# Fitting a minibinder to a surface of arginines and leucines

An arginine asks two things of a binding partner: its charged tip wants water or polar atoms, while its hydrocarbon stem suits nonpolar company. The target here, a DUF1917 domain-containing protein from Streptomycetaceae, set arginines beside leucines on its helices, with polar loops nearby. A 70-residue minibinder had to cover the greasy parts without stranding the polar ones.

Target sequence: MPTTPPGKWLWFLPIRALDAGWRLVERAVWDGKLGPGAKVATLGNVFDGDPTRRPVVIFTADCTDEGDVHRVLVALRTLGINDALAYKTDEATALGEYGDRVSLYTSPAGTTKVVRRTPRYAAPA

Starting binder: LPPFRYRLNSAGMNSPLARRFVAVHDRNLRRVAAREEGEPLSAEDQRLGAQILELASQMSPAEFDAVRPV

A model of the two together, with the target as the first chain:
């Protein structure tokens, strides 16, 4: 039985905008317009360089399903989320167990493009 | 084609904030639909995103419930 690894789009907001951003994303998840869930990352290690920002995390069920990852990205742009975005597969980044972790995908600001940052190859042994 | 758009219900038609939220969102949709692959983000695109967040923060829960994705 294959295990489908989840992943997440990360949308960083100033703390003052978190409630508004969460409101948009939460409703979109509830209405089936995004993926299986979302959360606001709170205390911990979510952002290293700017303590005044926190991410709204938007999950997808399978990081290898690029069509679904792209669909969710386009839905985020439809919501008005036009920032450059990064997609990661490792929940441990919120706990600071992150080594030299590289984003699996990125999306340049204002585009619907999903750029693969690491080799797509994940062949089973 | 955009995956969804916001629409007002009857209660939302009486809210200037809800009407403005939908109008700004519709303008954002037109921008997303018209953008060519690789087209850079414009200052207008940045303002639309900021306006959506600002309006979302200003609407009451009842006003926000009156705008629905379809």
């Amino acid at each position: 039985m294959p295990t489908t690894p989840p992943g997440k789009w990360l949308w960083f907001l100033p703390i003052r905008a978190l409630d508004a951003g969460w409101r948009l994303v939460e409703r979109a998840v509830w209405d089936g317009k995004l993926g299986p869930g979302a959360k606001v990352a709170t205390l911990g290690n979510v952002f290293d360089g700017d303590p005044t920002r926190r991410p709204v995390v938007i999950f997808t069920a399978d990081c290898t399903d690029e069509g679904d990852v792209h669909r969710v990205l386009v839905a985020l742009r439809t919501l008005g989320i036009n920032d450059a975005l990064a997609y990661k597969t490792d929940e441990a980044t919120a706990l600071g167990e992150y080594g030299d972790r590289v984003s699996l995908y990125t999306s340049p600001a204002g585009t619907t493009k999903v750029v693969r940052r690491t080799p797509r190859y994940a062949a089973p042994a | 084609l955009p995956p969804f758009r916001y629409r007002l219900n009857s209660a939302g038609m009486n809210s200037p904030l809800a009407r403005r939220f939908v109008a700004v969102h519709d303008r954002n949709l037109r921008r997303v639909a018209a953008r060519e692959e690789g087209e850079p983000l414009s200052a207008e695109d940045q303002r639309l995103g900021a306006q959506i967040l600002e309006l979302a923060s200003q609407m009451s829960p009842a006003e926000f419930d009156a705008v629905r994705p379809v």

All structures and outcomes here came from prediction, and no affinity was measured. A script chose the mutations, and each mutant was compared with the working design, the best sequence up to that point.

## The rim around target Arg23

Tyrosine in place of Ser60, in a binder loop, was predicted to destabilize the complex severely. The serine had only grazed target Arg23, and the mutant could not be placed reliably on the target. The loop may have lacked room for a ring.

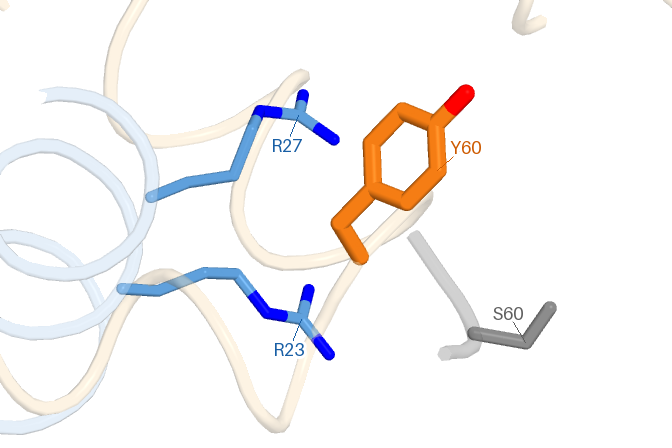
Tyrosine in place of Ser60, overlaid on the working design's pose near target Arg23 and Arg27, with the old side chain gray, the new one orange and target residues blue. Here and below, any dashes link polar atoms that lie close in one sampled model; some don't hold up in repeat predictions, and the text doesn't count them.

Aspartate in place of Ala56, in the binder's third helix, was predicted to destabilize the complex greatly. The alanine had rested against target Leu24 while its backbone hydrogen-bonded to target Arg23. No dependable binding mode emerged for the mutant, perhaps because a carboxylate is costly to bury against leucine.

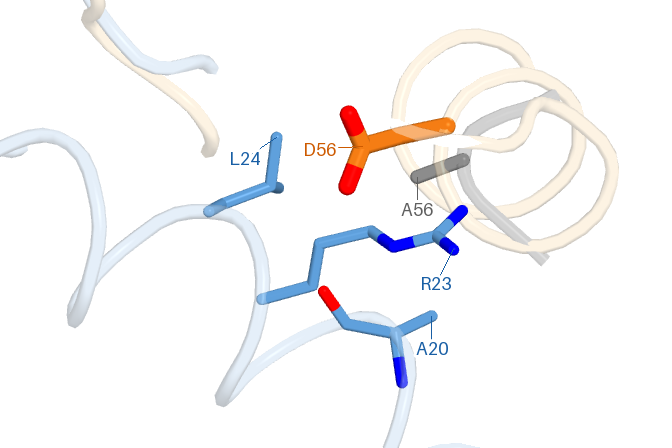
Aspartate in place of Ala56, overlaid on the working design's pose beside target Ala20, Arg23 and Leu24.

With tyrosine in place of Met59, a binder loop residue, the predicted destabilization was large. The methionine's backbone had hydrogen-bonded to target Arg23, whereas the mutant's position was uncertain. Tyrosine has the same backbone atoms, so its side chain may have disturbed the loop's shape.

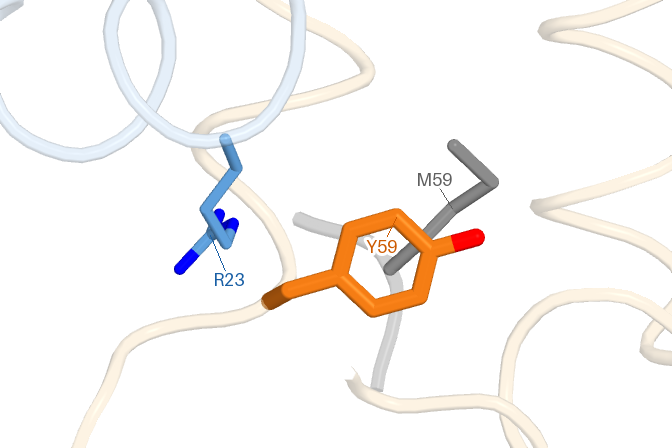
Tyrosine in place of Met59, with target Arg23.

Aspartate in place of Pro61, in the binder's fourth helix, was predicted to stabilize the complex. Proline had scarcely reached target Arg23, but aspartate formed a salt bridge with it. Pairing opposite charges probably accounted for the gain, and Asp61 entered the working design.

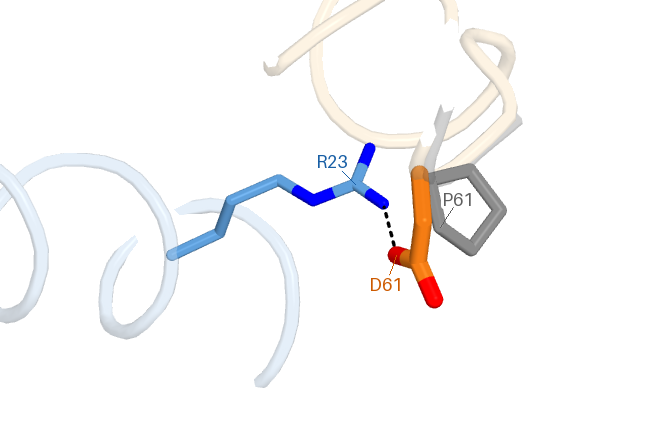
Aspartate in place of Pro61, with target Arg23.

## The loops at target Asn82 and the helix at Leu24

Glutamine in place of Asp45, in the binder's third helix, was predicted to destabilize the complex. Aspartate had only brushed target Asn82. Glutamine hydrogen-bonded to that residue through its own backbone and also bonded to the backbone of target Gly110, so the contacts did not explain the setback.

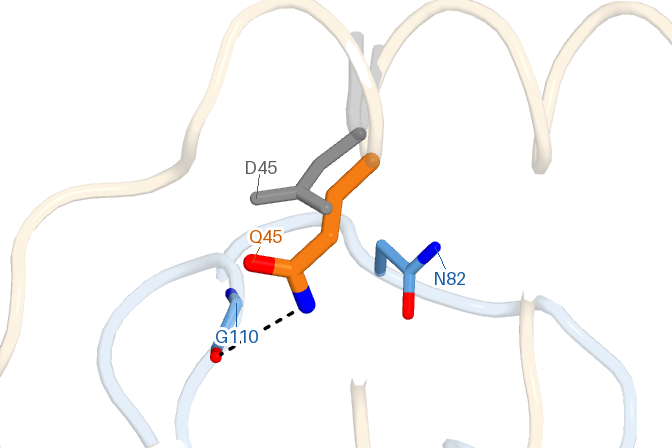
Glutamine in place of Asp45, with target Asn82 and Gly110.

In the binder's fourth helix, serine in place of Phe64 was predicted to destabilize the complex. The ring had lain across target Arg23, Leu24 and Arg27. Serine kept the backbone hydrogen bond to Arg27 and added a bond to Arg23, while binder Asp65 gained a salt bridge to Arg27. These polar gains apparently could not make up for the lost packing, though contacts also shifted elsewhere.

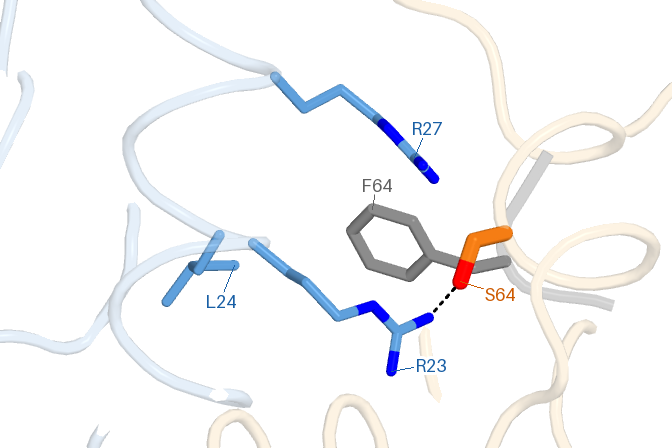
Serine in place of Phe64, with target Arg23, Leu24 and Arg27.

Asparagine in place of Phe64 was predicted to destabilize the complex sharply. It touched target Arg23 and hydrogen-bonded to Arg27 but, like serine, lost contact with Leu24. Farther off, binder Glu37 lost a salt bridge to target Lys113. Both mutants suggested that a broad nonpolar face mattered more here than extra hydrogen bonds.

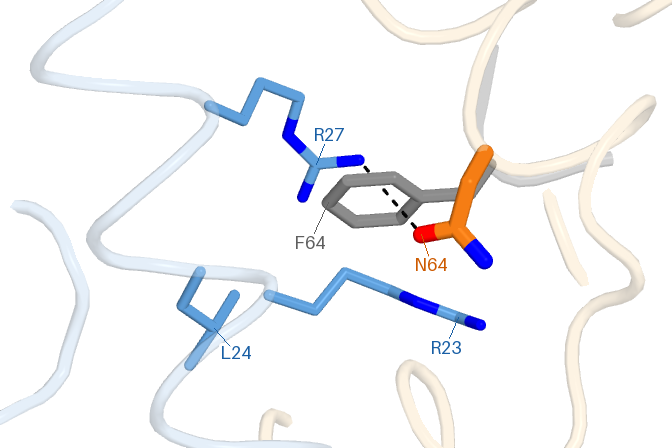
Asparagine in place of Phe64, with target Arg23, Leu24 and Arg27.

Isoleucine in place of Ser60, in the loop before that helix, brought a large predicted destabilization. Serine's light touch on target Arg23 gave way to a complex with no trustworthy arrangement. Together with the tyrosine result, this suggested that the loop needed something small or polar here.

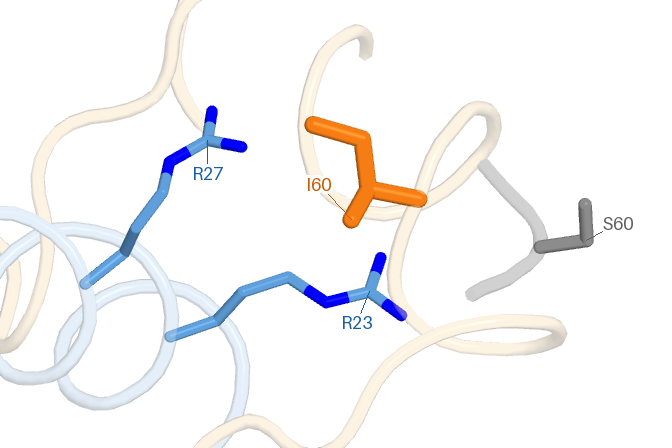
Isoleucine in place of Ser60, overlaid on the working design's pose near target Arg23 and Arg27.

## Around the helix end at target Thr78

Serine in place of Asn28, in the binder's second helix, was predicted to destabilize the complex. Asparagine had hydrogen-bonded to target Asn82 and to the backbones of target Arg77 and Thr78. Serine merely skimmed target Gly80 and Asn82. Helix ends expose backbone groups that an amide can bridge, and serine was probably too short for the job.

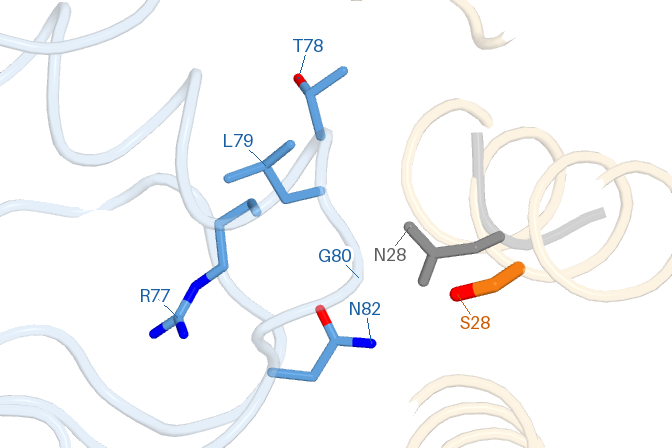
Serine in place of Asn28, with target Arg77, Thr78, Leu79, Gly80 and Asn82.

Serine in place of Gly49, in the binder's third helix, was predicted to stabilize the complex. Glycine had made only marginal contact with target Gly80 and Asn82, while serine hydrogen-bonded to both, reaching Gly80 at its backbone. A small hydroxyl seemed to suit the gap, and replacing glycine may also have steadied the helix. Ser49 joined Asp61 in the working design.

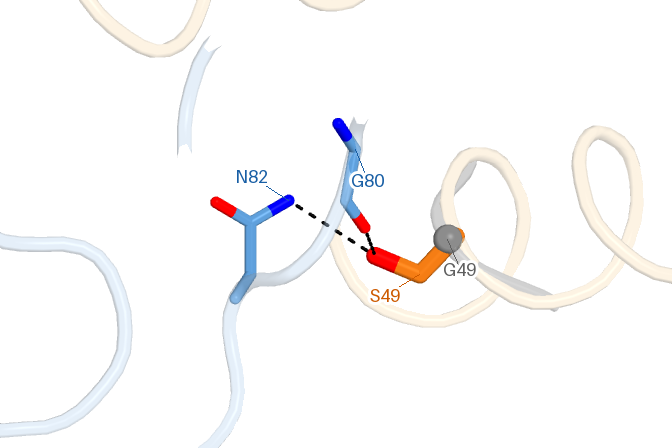
Serine in place of Gly49, with target Gly80 and Asn82.

In the binder's N-terminal loop, serine in place of Phe4 was predicted to destabilize the complex heavily. The ring had nestled among target Lys33, Ala75, Thr78 and Leu79, where serine made no lasting contact. Binder Pro3 also lost its hold on target Val74, Ala75 and Thr78, suggesting that the ring anchored its neighbor too.

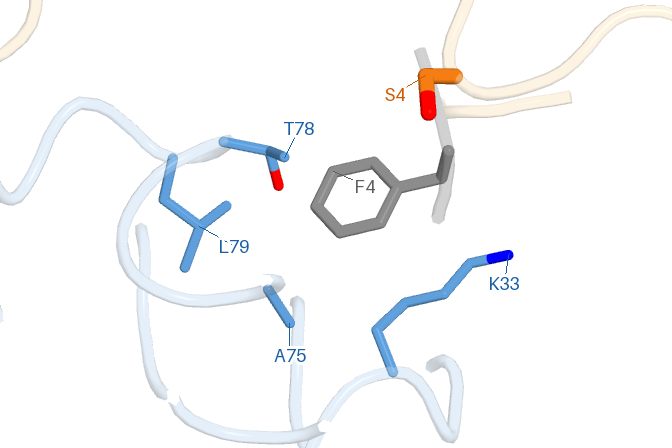
Serine in place of Phe4, with target Lys33, Ala75, Thr78 and Leu79.

Leucine in place of Phe4 was predicted to destabilize the complex, though less than serine had. It still reached target Lys33 and Leu79 but missed Ala75 and Thr78. Binder Pro3 again lost its contacts, while binder Leu1 settled against target Arg71 and Val74. A smaller nonpolar group appeared to do only part of the ring's work.

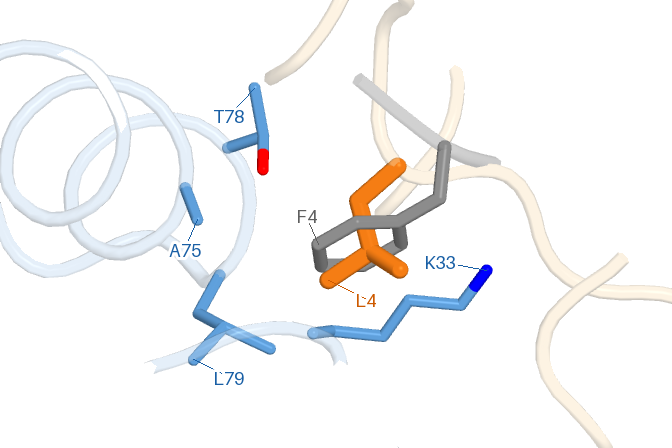
Leucine in place of Phe4, with target Lys33, Ala75, Thr78 and Leu79.

## Along the binder's third helix and the loop beyond

Asparagine in place of Asp45 was predicted to destabilize the complex. In this working design the aspartate had no persistent target contact, and asparagine only glanced off target Asn82 and Gly110. Binder Arg35, however, lost its hydrogen bond to Asn82. Since both amides tried here removed a negative charge, that charge may have helped organize the binder's own side chains.

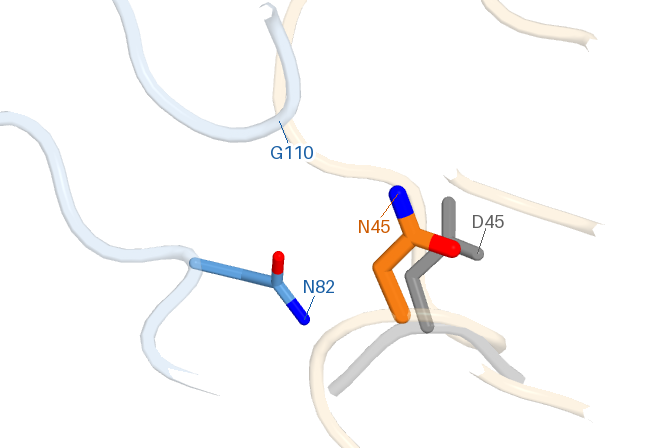
Asparagine in place of Asp45, with target Asn82 and Gly110.

Threonine in place of Ser57, in the binder's third helix, left the predicted stability essentially unchanged. Both residues just grazed target Ala20, so the extra methyl group seemed to matter little, although binder Asn28 lost its bond to the backbone of target Thr78. The working design kept Ser57.

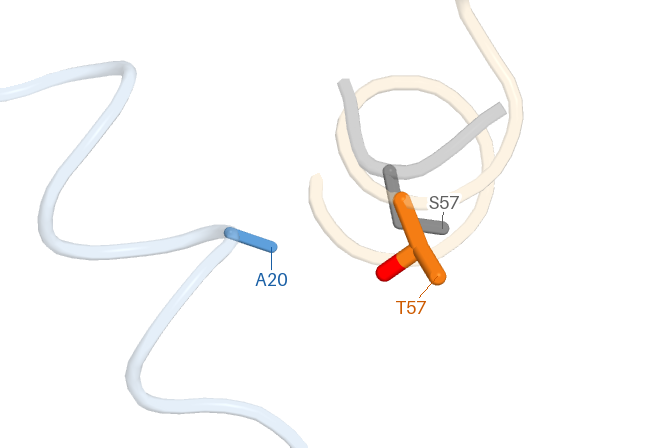
Threonine in place of Ser57, with target Ala20.

Aspartate in place of Met59 was predicted to destabilize the complex severely. Where methionine had offered target Arg23 a backbone hydrogen bond, the mutant found no convincing placement. With both a ring and an acid faring poorly, methionine's flexible nonpolar chain may have been supporting the binder's loop.

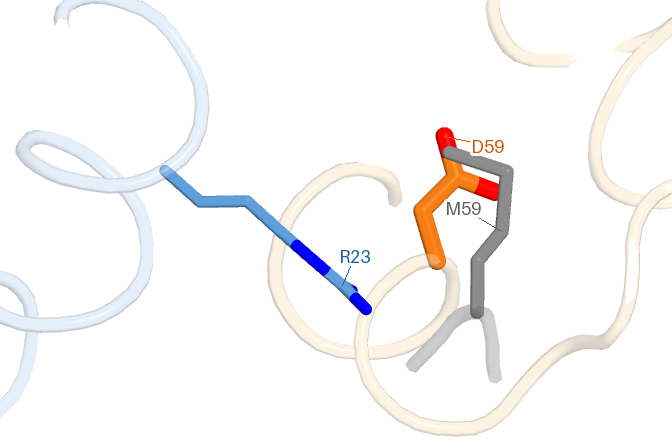
Aspartate in place of Met59, overlaid on the working design's pose near target Arg23.

## The surface spanning target Leu79 and Leu24

Tyrosine in place of Phe4 was predicted to destabilize the complex. The new ring kept target Lys33, Ala75 and Thr78 but lost Leu79, and binder Pro3 slipped off target Val74 and Ala75. The added hydroxyl may have nudged the ring out of its seat.

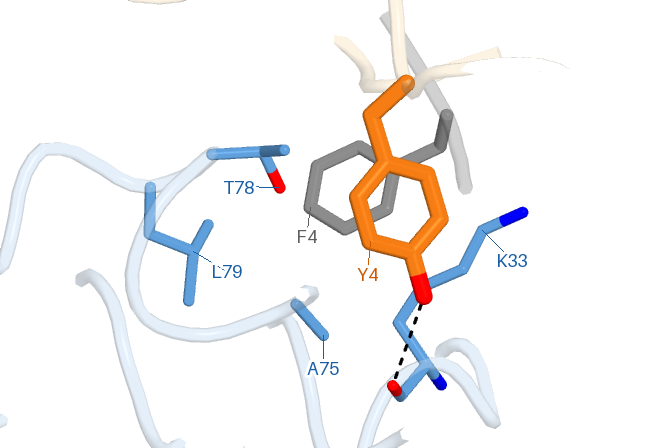
Tyrosine in place of Phe4, with target Lys33, Ala75, Thr78 and Leu79.

For tryptophan in place of Val67, in the binder's second strand, the predicted destabilization was large. The backbone hydrogen bond to target Arg27 survived, so the local contacts offered no explanation. Binder Pro3 lost target Val74 and Ala75, and binder Arg35 lost target Asn82, hinting that the bulky ring shifted other parts of the binder.

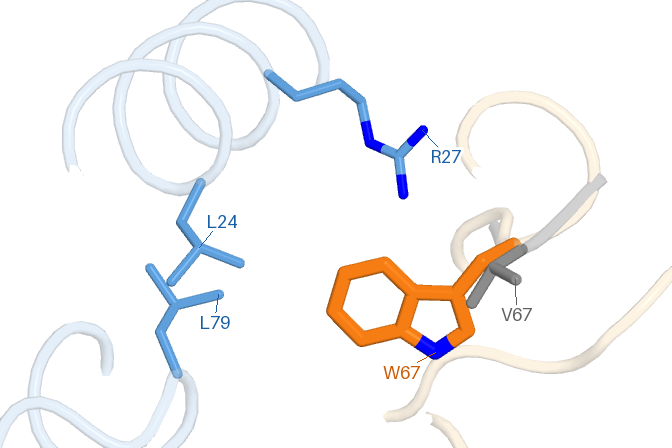
Tryptophan in place of Val67, with target Leu24, Arg27 and Leu79.

Aspartate in place of Ala56, now tried alongside Ser49 and Asp61, was again predicted to destabilize the complex greatly. Alanine had still packed against target Leu24 and bonded to Arg23 through its backbone, and the mutant again had no reliable fit. The new polar contacts elsewhere apparently could not offset a charge in this snug spot.

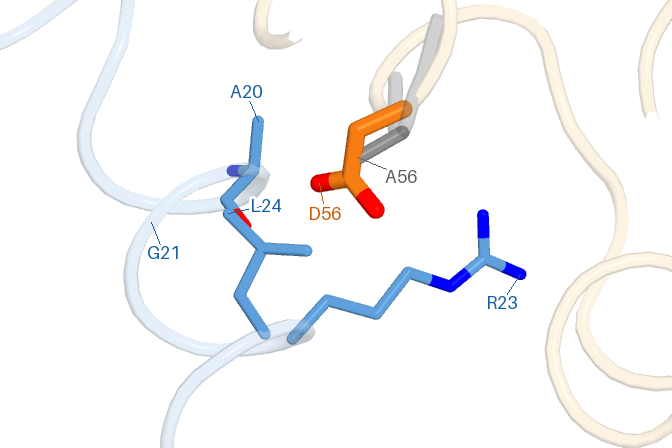
Aspartate in place of Ala56, overlaid on the working design's pose beside target Ala20, Gly21, Arg23 and Leu24.

## The whole interface

The best design carried serine in place of Gly49 and aspartate in place of Pro61. It was predicted to form a more stable complex than the starting binder, with a confidently modelled interface.

Final binder: LPPFRYRLNSAGMNSPLARRFVAVHDRNLRRVAAREEGEPLSAEDQRLSAQILELASQMSDAEFDAVRPV

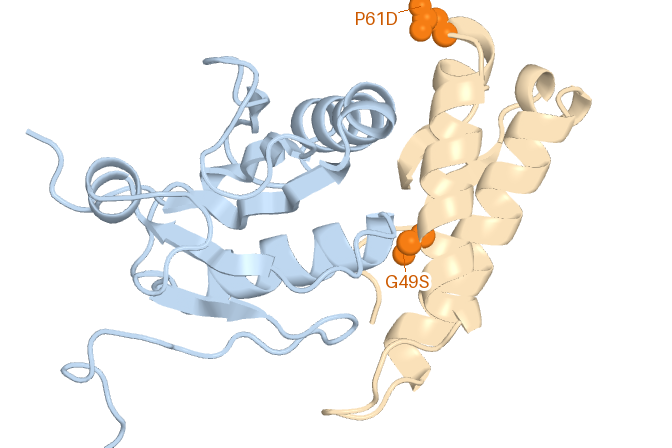
The final complex, with the target pale blue, the binder pale orange, and the Ser49 and Asp61 side chains as orange spheres.

The predictions favored two phenylalanine anchors on the binder: Phe4 against target Lys33, Ala75, Thr78 and Leu79, and Phe64 across target Leu24 and the neighboring arginines. Around them they favored polar side chains of suitable reach. These were an amide at binder position 28 for the backbones of target Arg77 and Thr78, a small hydroxyl at 49 for target Gly80 and Asn82, and a carboxylate at 61 for target Arg23.

Being near that arginine did not make an acid useful, since aspartate was strongly disfavored at binder positions 56 and 59. The predictions preferred to keep the binder's small Ala56 and Ser60, flexible Met59, compact Val67 and charged Asp45. They went against bulky replacements at 59, 60 and 67, and against trading an aromatic anchor for extra hydrogen bonds.